Student: The target is a DUF2247 family protein from Actinopolyspora: MKEFQVLRSLGLASWAALRYGLEENWVSFEDVSTYAADVLAEEREDADDRAVRLAVYDFEGKEESLDLCSQLEKMKNENECPGKILKKWILAKLIAIDRNWGDPEEKASELDVNYAMLGYQEEMLLDHQERVNFHSSCNTYGTGHYNEVILSVDMASPLDEARRLINELSEELSVRRDC
The starting antibody Fv, numbered sequentially along each chain, is: VH: QVQLVQSGAEVKKPGSSVKVSCKASGGFILIYDISWVRQAPGQGLEWMGWIDPLDGKTNYAQKFQGRVIITADESSNTAYMELNSLKSEDTAVYYCAKLSSGYVSDSSYDEVNAIDIWGQGTMVTVSS VL: DIVLTQTPLSLPVSLGDQASISCRSSQSLLNSKGVNSLHWYLQKPGQSPKLLIYKASNRFSGVPDRFSGSGSGTDFTLKISRVEAEDLGVYFCSQGLEGPQYTFGAGTKLELK

Co-folded model of the target and the binder:
Amino acid sequence: MKEFQVLRSLGLASWAALRYGLEENWVSFEDVSTYAADVLAEEREDADDRAVRLAVYDFEGKEESLDLCSQLEKMKNENECPGKILKKWILAKLIAIDRNWGDPEEKASELDVNYAMLGYQEEMLLDHQERVNFHSSCNTYGTGHYNEVILSVDMASPLDEARRLINELSEELSVRRDC
Amino acid sequence: QVQLVQSGAEVKKPGSSVKVSCKASGGFILIYDISWVRQAPGQGLEWMGWIDPLDGKTNYAQKFQGRVIITADESSNTAYMELNSLKSEDTAVYYCAKLSSGYVSDSSYDEVNAIDIWGQGTMVTVSS
Amino acid sequence: DIVLTQTPLSLPVSLGDQASISCRSSQSLLNSKGVNSLHWYLQKPGQSPKLLIYKASNRFSGVPDRFSGSGSGTDFTLKISRVEAEDLGVYFCSQGLEGPQYTFGAGTKLELK
């Protein structure tokens, strides 16, 4: 199960989330095309030409697809803060890990890879106040504890933390809200 | 916190069908394993079936196989249980219930199939 | 099919008594990881069931410490050290050892003498 497909399934997909995923190389052009098609299916009347172009691969490379997504994000007045977008992606990545691997050791290995990457995203994308707010609602799986989670100690502990975070983010993100 | 809110009581004729809804709030229905359990008046609990809504997998108790259909809908954040060919012995309170496959407590990450959240129940009366 | 047998079916008590309820399984409820897939629920009059004990002996959040679960494999016990009025109702054991399949004991009604 692909990470952006999880966002689509949960009703959490947005042009902002897609743009962020494109920037980070977490989505493919197929993900872009599929989401554009979803949006067009809902609009029924006047299709936005930019969404049509994305749906049929009428763009050249990442830069143009990003530009089209950014324009659609602004046109829809999607005012998602970076912290919320990051929380959506954390949730999607955790669910994908839980669904894609049956073996606890494989899940733990995938969590380690994603934990390091997500720690980098937090540092580069959130300002001081956003990081304070972010950490008050996300717990140990965030960046602050990766070096303290020793894989040789207890393989169950990282999985328990991941499941707790899935539940907490699901509770937070299932409610309509602003940052 | 997750809550499950069920549709209202129903009175049905024998041979008809009933469809009970179970709406989630405070979470996404699609990430929960949902069971349906019924309780006839003055009787115990009887498991009817289960759904994993994210992949659409279902499993039904043999007693209900062929008569029960369990579904889930993302857009309404709602699970459904439909019971067909109703008989008087189907008169019961029907519960939807969330399994604790996510988190229940402490350091164990093993799948724990305890039911931690129950809907309020839906009385279905089948009268001749 | 796994059958759960609860005894007694009715347990009259006075407030302050100790109560003990048994659940016996037709098969071992230990899974491949050594975890007992047995759980206890209380259904108070007019309410939905509520989880009390999971994995045979773990109290669920908010459950008073007067409730304790014990046992392993096929024989399990729920004890209430001092029965209070709010403990009255029907107690069910359940198992979920074989995948999504779930079964319940017949229940034990805890009621005043």

Tutor: All structures and outcomes here are model predictions, untested by experiment.

Student: Should I worry that H:aspartate 52 to alanine with H:glycine 102 to glutamine might wreck binding?

Tutor: No, it is predicted to enhance it. H:Ala52, in CDR-H2, gives up a salt bridge to target Arg99, but the pose shifts and H:Asp33 forms one. In CDR-H3, H:Gln102 grazes target Asp160 and Arg163, where glycine had no steady contact, and H:Tyr103 gains contacts with target Leu159 and Arg163. Neither mutation can be credited alone; both enter the baseline.

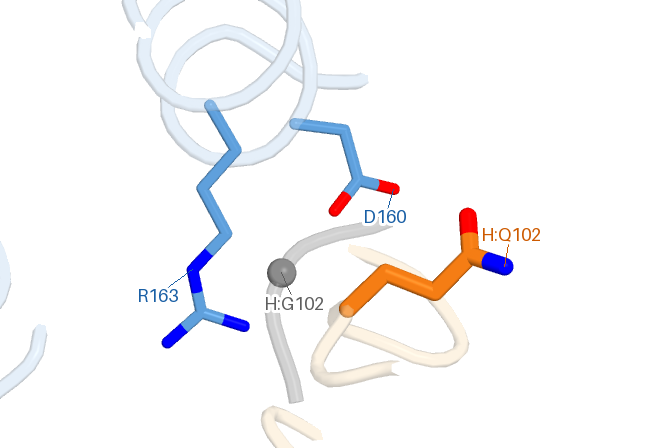
H:glycine 102 to glutamine, old binder overlaid on the new pose, with the old residue gray, the new orange, and target Asp160 and Arg163 blue. In every panel, a dashed line is a polar contact in that particular model; the text counts only contacts that most of the models share.

Student: Does binding get better or worse with H:phenylalanine 28 to threonine plus H:isoleucine 31 to arginine?

Tutor: Far worse, by prediction. In CDR-H1, H:Phe28 rests against target Leu10, Leu12, Ser170, Leu173 and Ser174, and H:Ile31 against Leu10. Polar replacements probably suit this greasy patch poorly, but no reliable pose emerges.

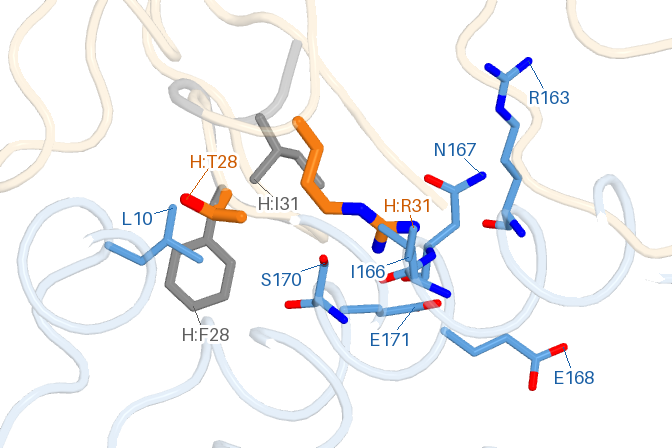
H:phenylalanine 28 to threonine and H:isoleucine 31 to arginine, overlaid on the earlier pose, near target Leu10, Ile166 and Ser170.

Student: How does H:phenylalanine 28 to isoleucine with H:aspartate 55 to leucine compare with the baseline?

Tutor: Its predicted affinity falls far short, and its placement is uncertain. It loses both the aromatic ring and the CDR-H2 charge that pairs with target Arg99; either could matter.

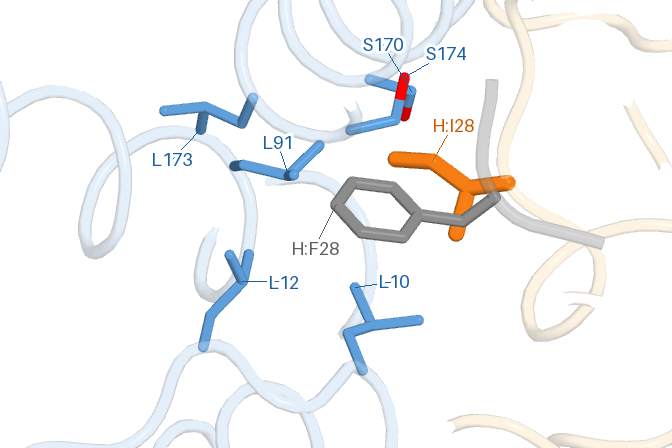
H:phenylalanine 28 to isoleucine, overlaid on the earlier pose, near target Leu10, Leu12 and Leu173.

Student: With H:isoleucine 31 to proline and H:aspartate 55 to threonine, is binding tightened or loosened?

Tutor: Greatly loosened, the predictions suggest, with no dependable pose. Proline may distort the loop contacting target Leu10, and threonine cannot keep the salt bridge to target Arg99. Their effects cannot be separated.

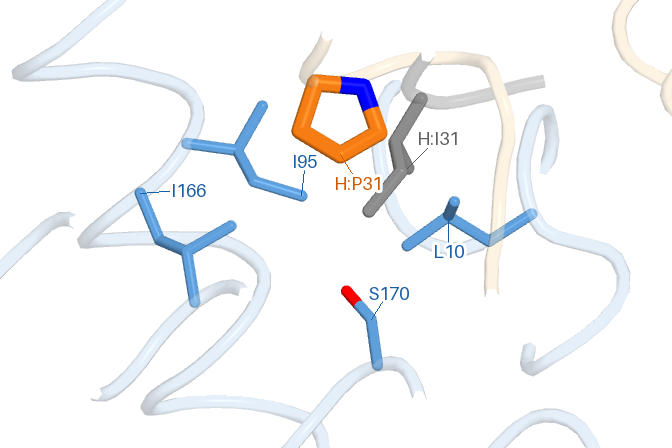
H:isoleucine 31 to proline, with target Leu10, Ile95, Ile166 and Ser170.

Student: Which binds more tightly, the H:serine 101 to arginine mutant or the baseline?

Tutor: The baseline is predicted to. This CDR-H3 residue keeps its backbone hydrogen bond to target Arg163 and adds packing there, but brings positive charge near target Arg99 and Arg163. Repulsion probably outweighs the packing.

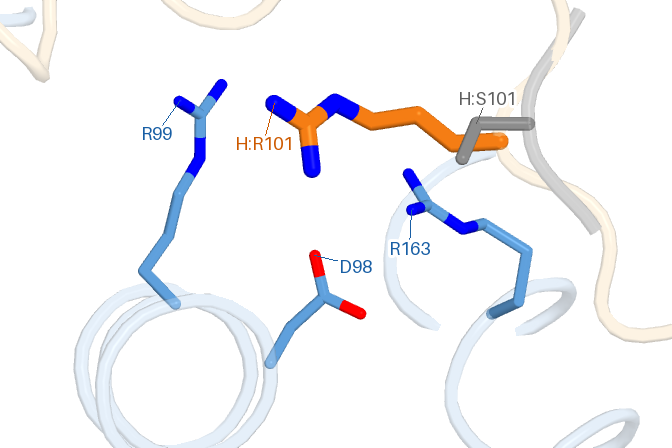
H:serine 101 to arginine, with target Asp98, Arg99 and Arg163.

Student: Is H:tyrosine 109 to leucine an upgrade?

Tutor: Yes, a predicted upgrade, and it joins the baseline. The CDR-H3 tyrosine lies against target Pro104 and Leu159, whereas leucine makes no lasting contact, so the benefit seems indirect. The pose shifts: H:Phe28 gains a backbone hydrogen bond to target Ser170, H:Ile31 reaches target Ile95, and H:Tyr103 trades target Leu159 for Asp98. H:Ser101 and H:Tyr103 lose hydrogen bonds to target Arg163.

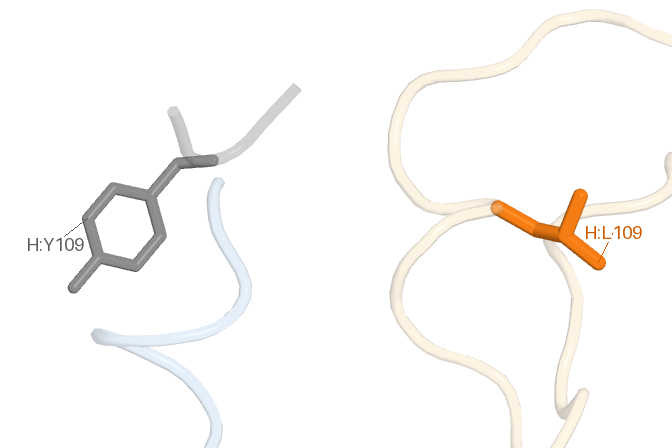
H:tyrosine 109 to leucine, with the old binder overlaid on the new pose.

Student: Should I worry about H:glycine 26 to serine?

Tutor: No, predicted binding improves, and the baseline takes it up. Glycine only skims target Glu171 and Ser174, while serine gives CDR-H1 a side chain to set against Glu171. Elsewhere, H:Ser107 gains a hydrogen bond to target Asp160.

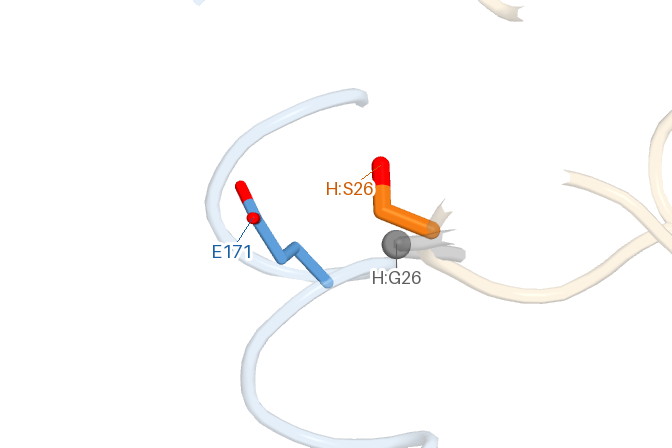
H:glycine 26 to serine, with target Glu171.

Student: Is binding better or worse with H:serine 26 to tyrosine plus H:serine 105 to asparagine?

Tutor: Most likely neither, as modelled, so the baseline stands. H:Tyr26 still meets target Glu171. In CDR-H3, H:Asn105 settles against target Asp160, which serine only brushes, but H:Ser107 loses its hydrogen bonds there, perhaps an even trade.

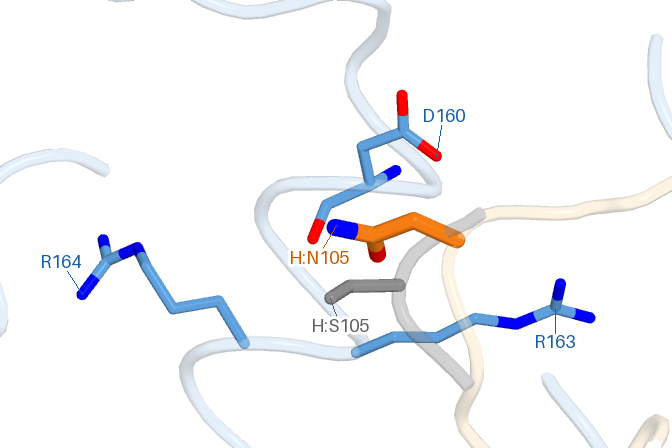
H:serine 105 to asparagine, with target Asp160, Arg163 and Arg164.

Student: How does H:phenylalanine 28 to asparagine compare with the baseline?

Tutor: It falls far short in computed affinity. Asparagine keeps only target Ser170, losing the leucines, and neighboring CDR-H1 contacts slip too. This lone mutation suggests that the patch needs a large hydrophobic side chain.

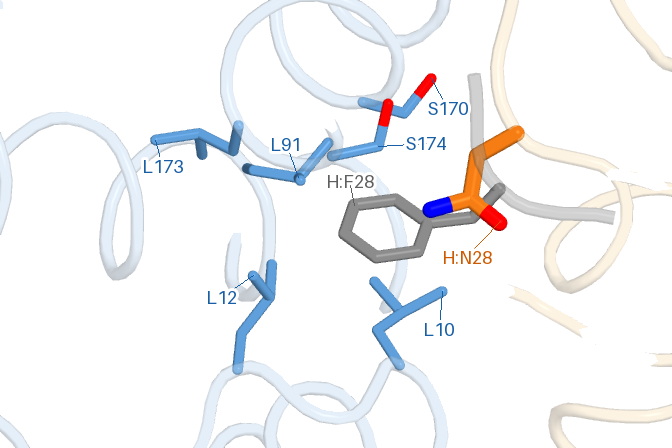
H:phenylalanine 28 to asparagine, with target Leu10, Leu12, Ser170 and Leu173.

Student: Does H:leucine 54 to tyrosine tighten or loosen binding?

Tutor: It is predicted to loosen it greatly. The CDR-H2 leucine touches target Met1, Val6, Leu10 and Arg99. Tyrosine adds target Ile95 and a hydrogen bond to Asn100 but abandons Val6 and Leu10, and H:Ile31 also leaves Leu10. The bulkier ring probably spoils the hydrophobic fit.

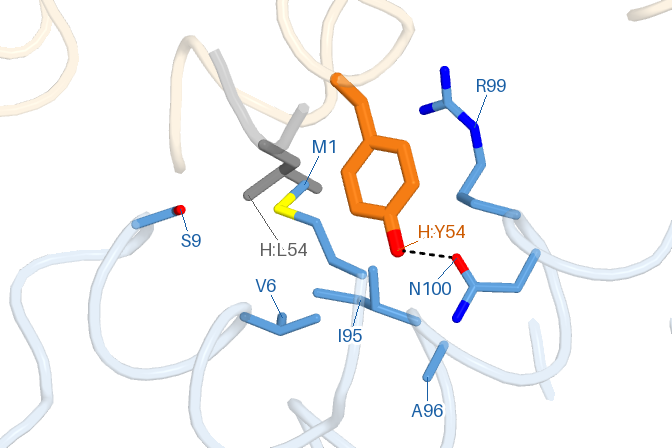
H:leucine 54 to tyrosine, with target Met1, Val6, Ile95, Arg99 and Asn100.

Student: Which binds more tightly, the H:aspartate 55 to tyrosine mutant or the baseline?

Tutor: Neither; the predictions look equivalent, and aspartate stays. Tyrosine loses the salt bridge to target Arg99, but lies against Met1 and Arg99 and hydrogen-bonds to the latter's backbone, which may compensate.

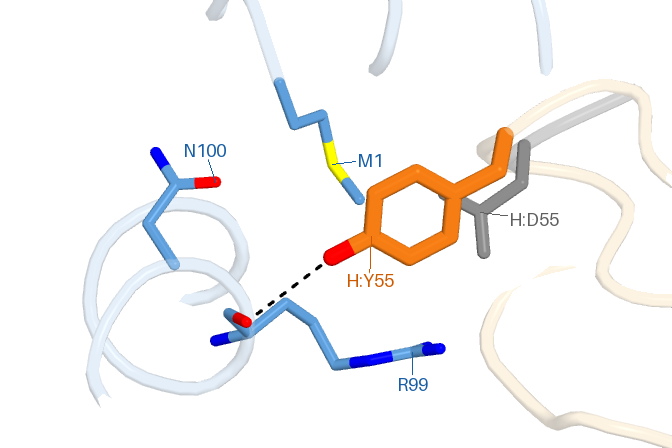
H:aspartate 55 to tyrosine, with target Met1, Arg99 and Asn100.

Student: Is H:serine 26 to lysine an upgrade?

Tutor: No, more of a predicted sidegrade, so serine stays. Lysine likewise contacts target Glu171, with no salt bridge despite their opposite charges. Having a side chain here may matter more than its kind.

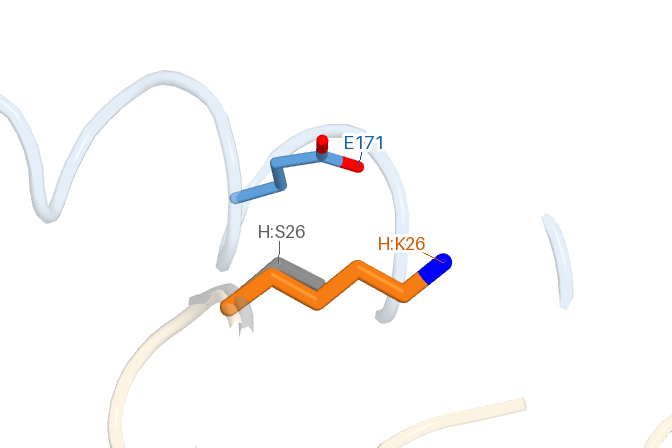
H:serine 26 to lysine, with target Glu171.

Student: Should I worry about H:leucine 30 to proline?

Tutor: Yes, binding is predicted to worsen sharply. Leucine hardly reaches target Ser9 and Leu10. Proline does contact Leu10, but H:Phe28 loses target Leu12 and its hydrogen bond to Ser170, and H:Ser26 loses target Glu171. Proline's rigid backbone probably reshapes CDR-H1.

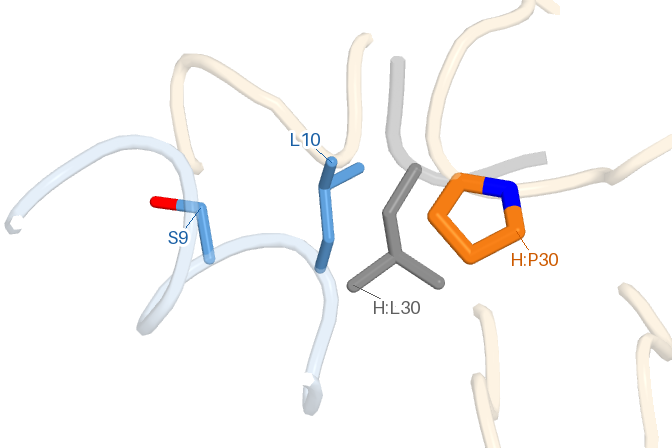
H:leucine 30 to proline, with target Ser9 and Leu10.

Student: Does binding get better or worse with H:phenylalanine 28 to histidine?

Tutor: Far worse, by prediction, with no trustworthy pose. Histidine is aromatic but smaller and more polar, so a ring alone seems insufficient for the target leucines that phenylalanine covers.

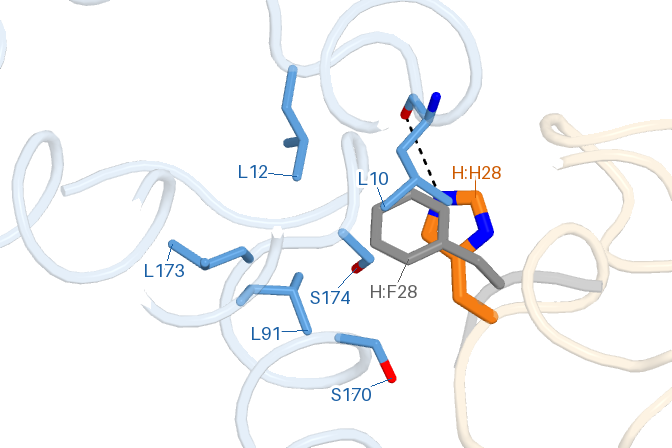
H:phenylalanine 28 to histidine, with target Leu10, Leu12 and Leu173.

Student: How does H:serine 107 to leucine compare with the baseline?

Tutor: It matches closely in predicted affinity and is not kept. This CDR-H3 position exchanges hydrogen bonds to target Asp160 for hydrophobic contact with Leu159, while H:Asp110 gains a salt bridge to target Lys107. These may balance out.

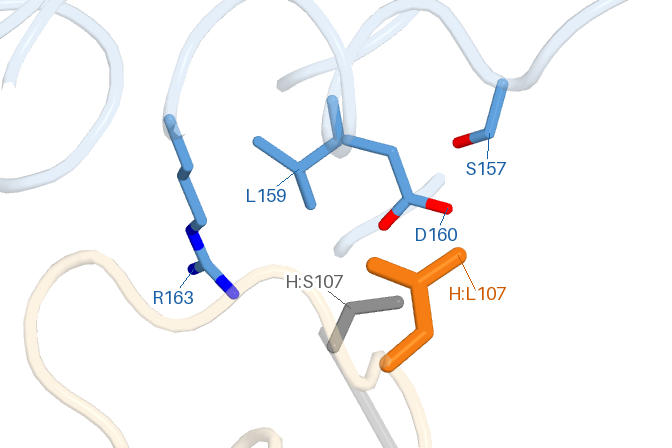
H:serine 107 to leucine, with target Ser157, Leu159, Asp160 and Arg163.

Student: Which design is best overall?

Tutor: The one carrying H:Ser26, H:Ala52, H:Gln102 and H:Leu109, predicted to be far better than the start, with a confidently modelled interface: VH: QVQLVQSGAEVKKPGSSVKVSCKASSGFILIYDISWVRQAPGQGLEWMGWIAPLDGKTNYAQKFQGRVIITADESSNTAYMELNSLKSEDTAVYYCAKLSSQYVSDSSLDEVNAIDIWGQGTMVTVSS VL: DIVLTQTPLSLPVSLGDQASISCRSSQSLLNSKGVNSLHWYLQKPGQSPKLLIYKASNRFSGVPDRFSGSGSGTDFTLKISRVEAEDLGVYFCSQGLEGPQYTFGAGTKLELK

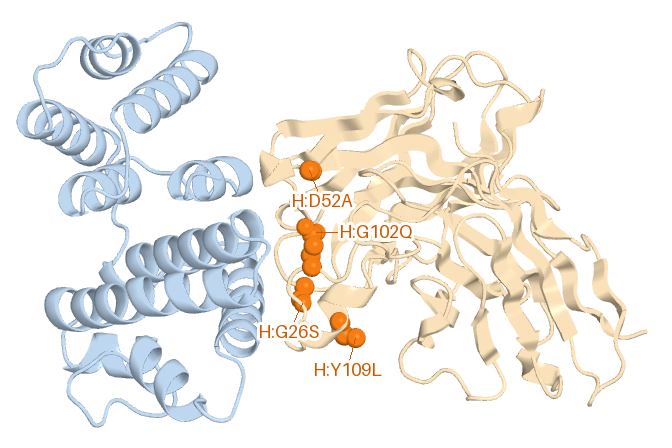
The final complex, target pale blue and binder pale orange, with changed side chains as orange spheres.

Student: What does this target want from a binder?

Tutor: The predictions favor a hydrophobic core from the heavy chain: phenylalanine at H:28 on target Leu10, Leu12 and Leu173, with aliphatic H:Ile31 and H:Leu54 also covering Leu10. Around it, they favor acidic partners for the target's arginines, H:Asp33 and H:Asp55 for Arg99 and H:Asp110 for Arg163, although tyrosine serves equally at H:55. H:Tyr103 adds packing on target Asp98 and Ile166 and hydrogen bonds to Arg99 and Asn167. The edges are more tolerant: H:26 accepts varied side chains against target Glu171, and H:107 takes serine or leucine. The predictions discourage smaller or polar residues at H:28, tyrosine at H:54, arginine at H:101, and proline at H:30 and possibly H:31.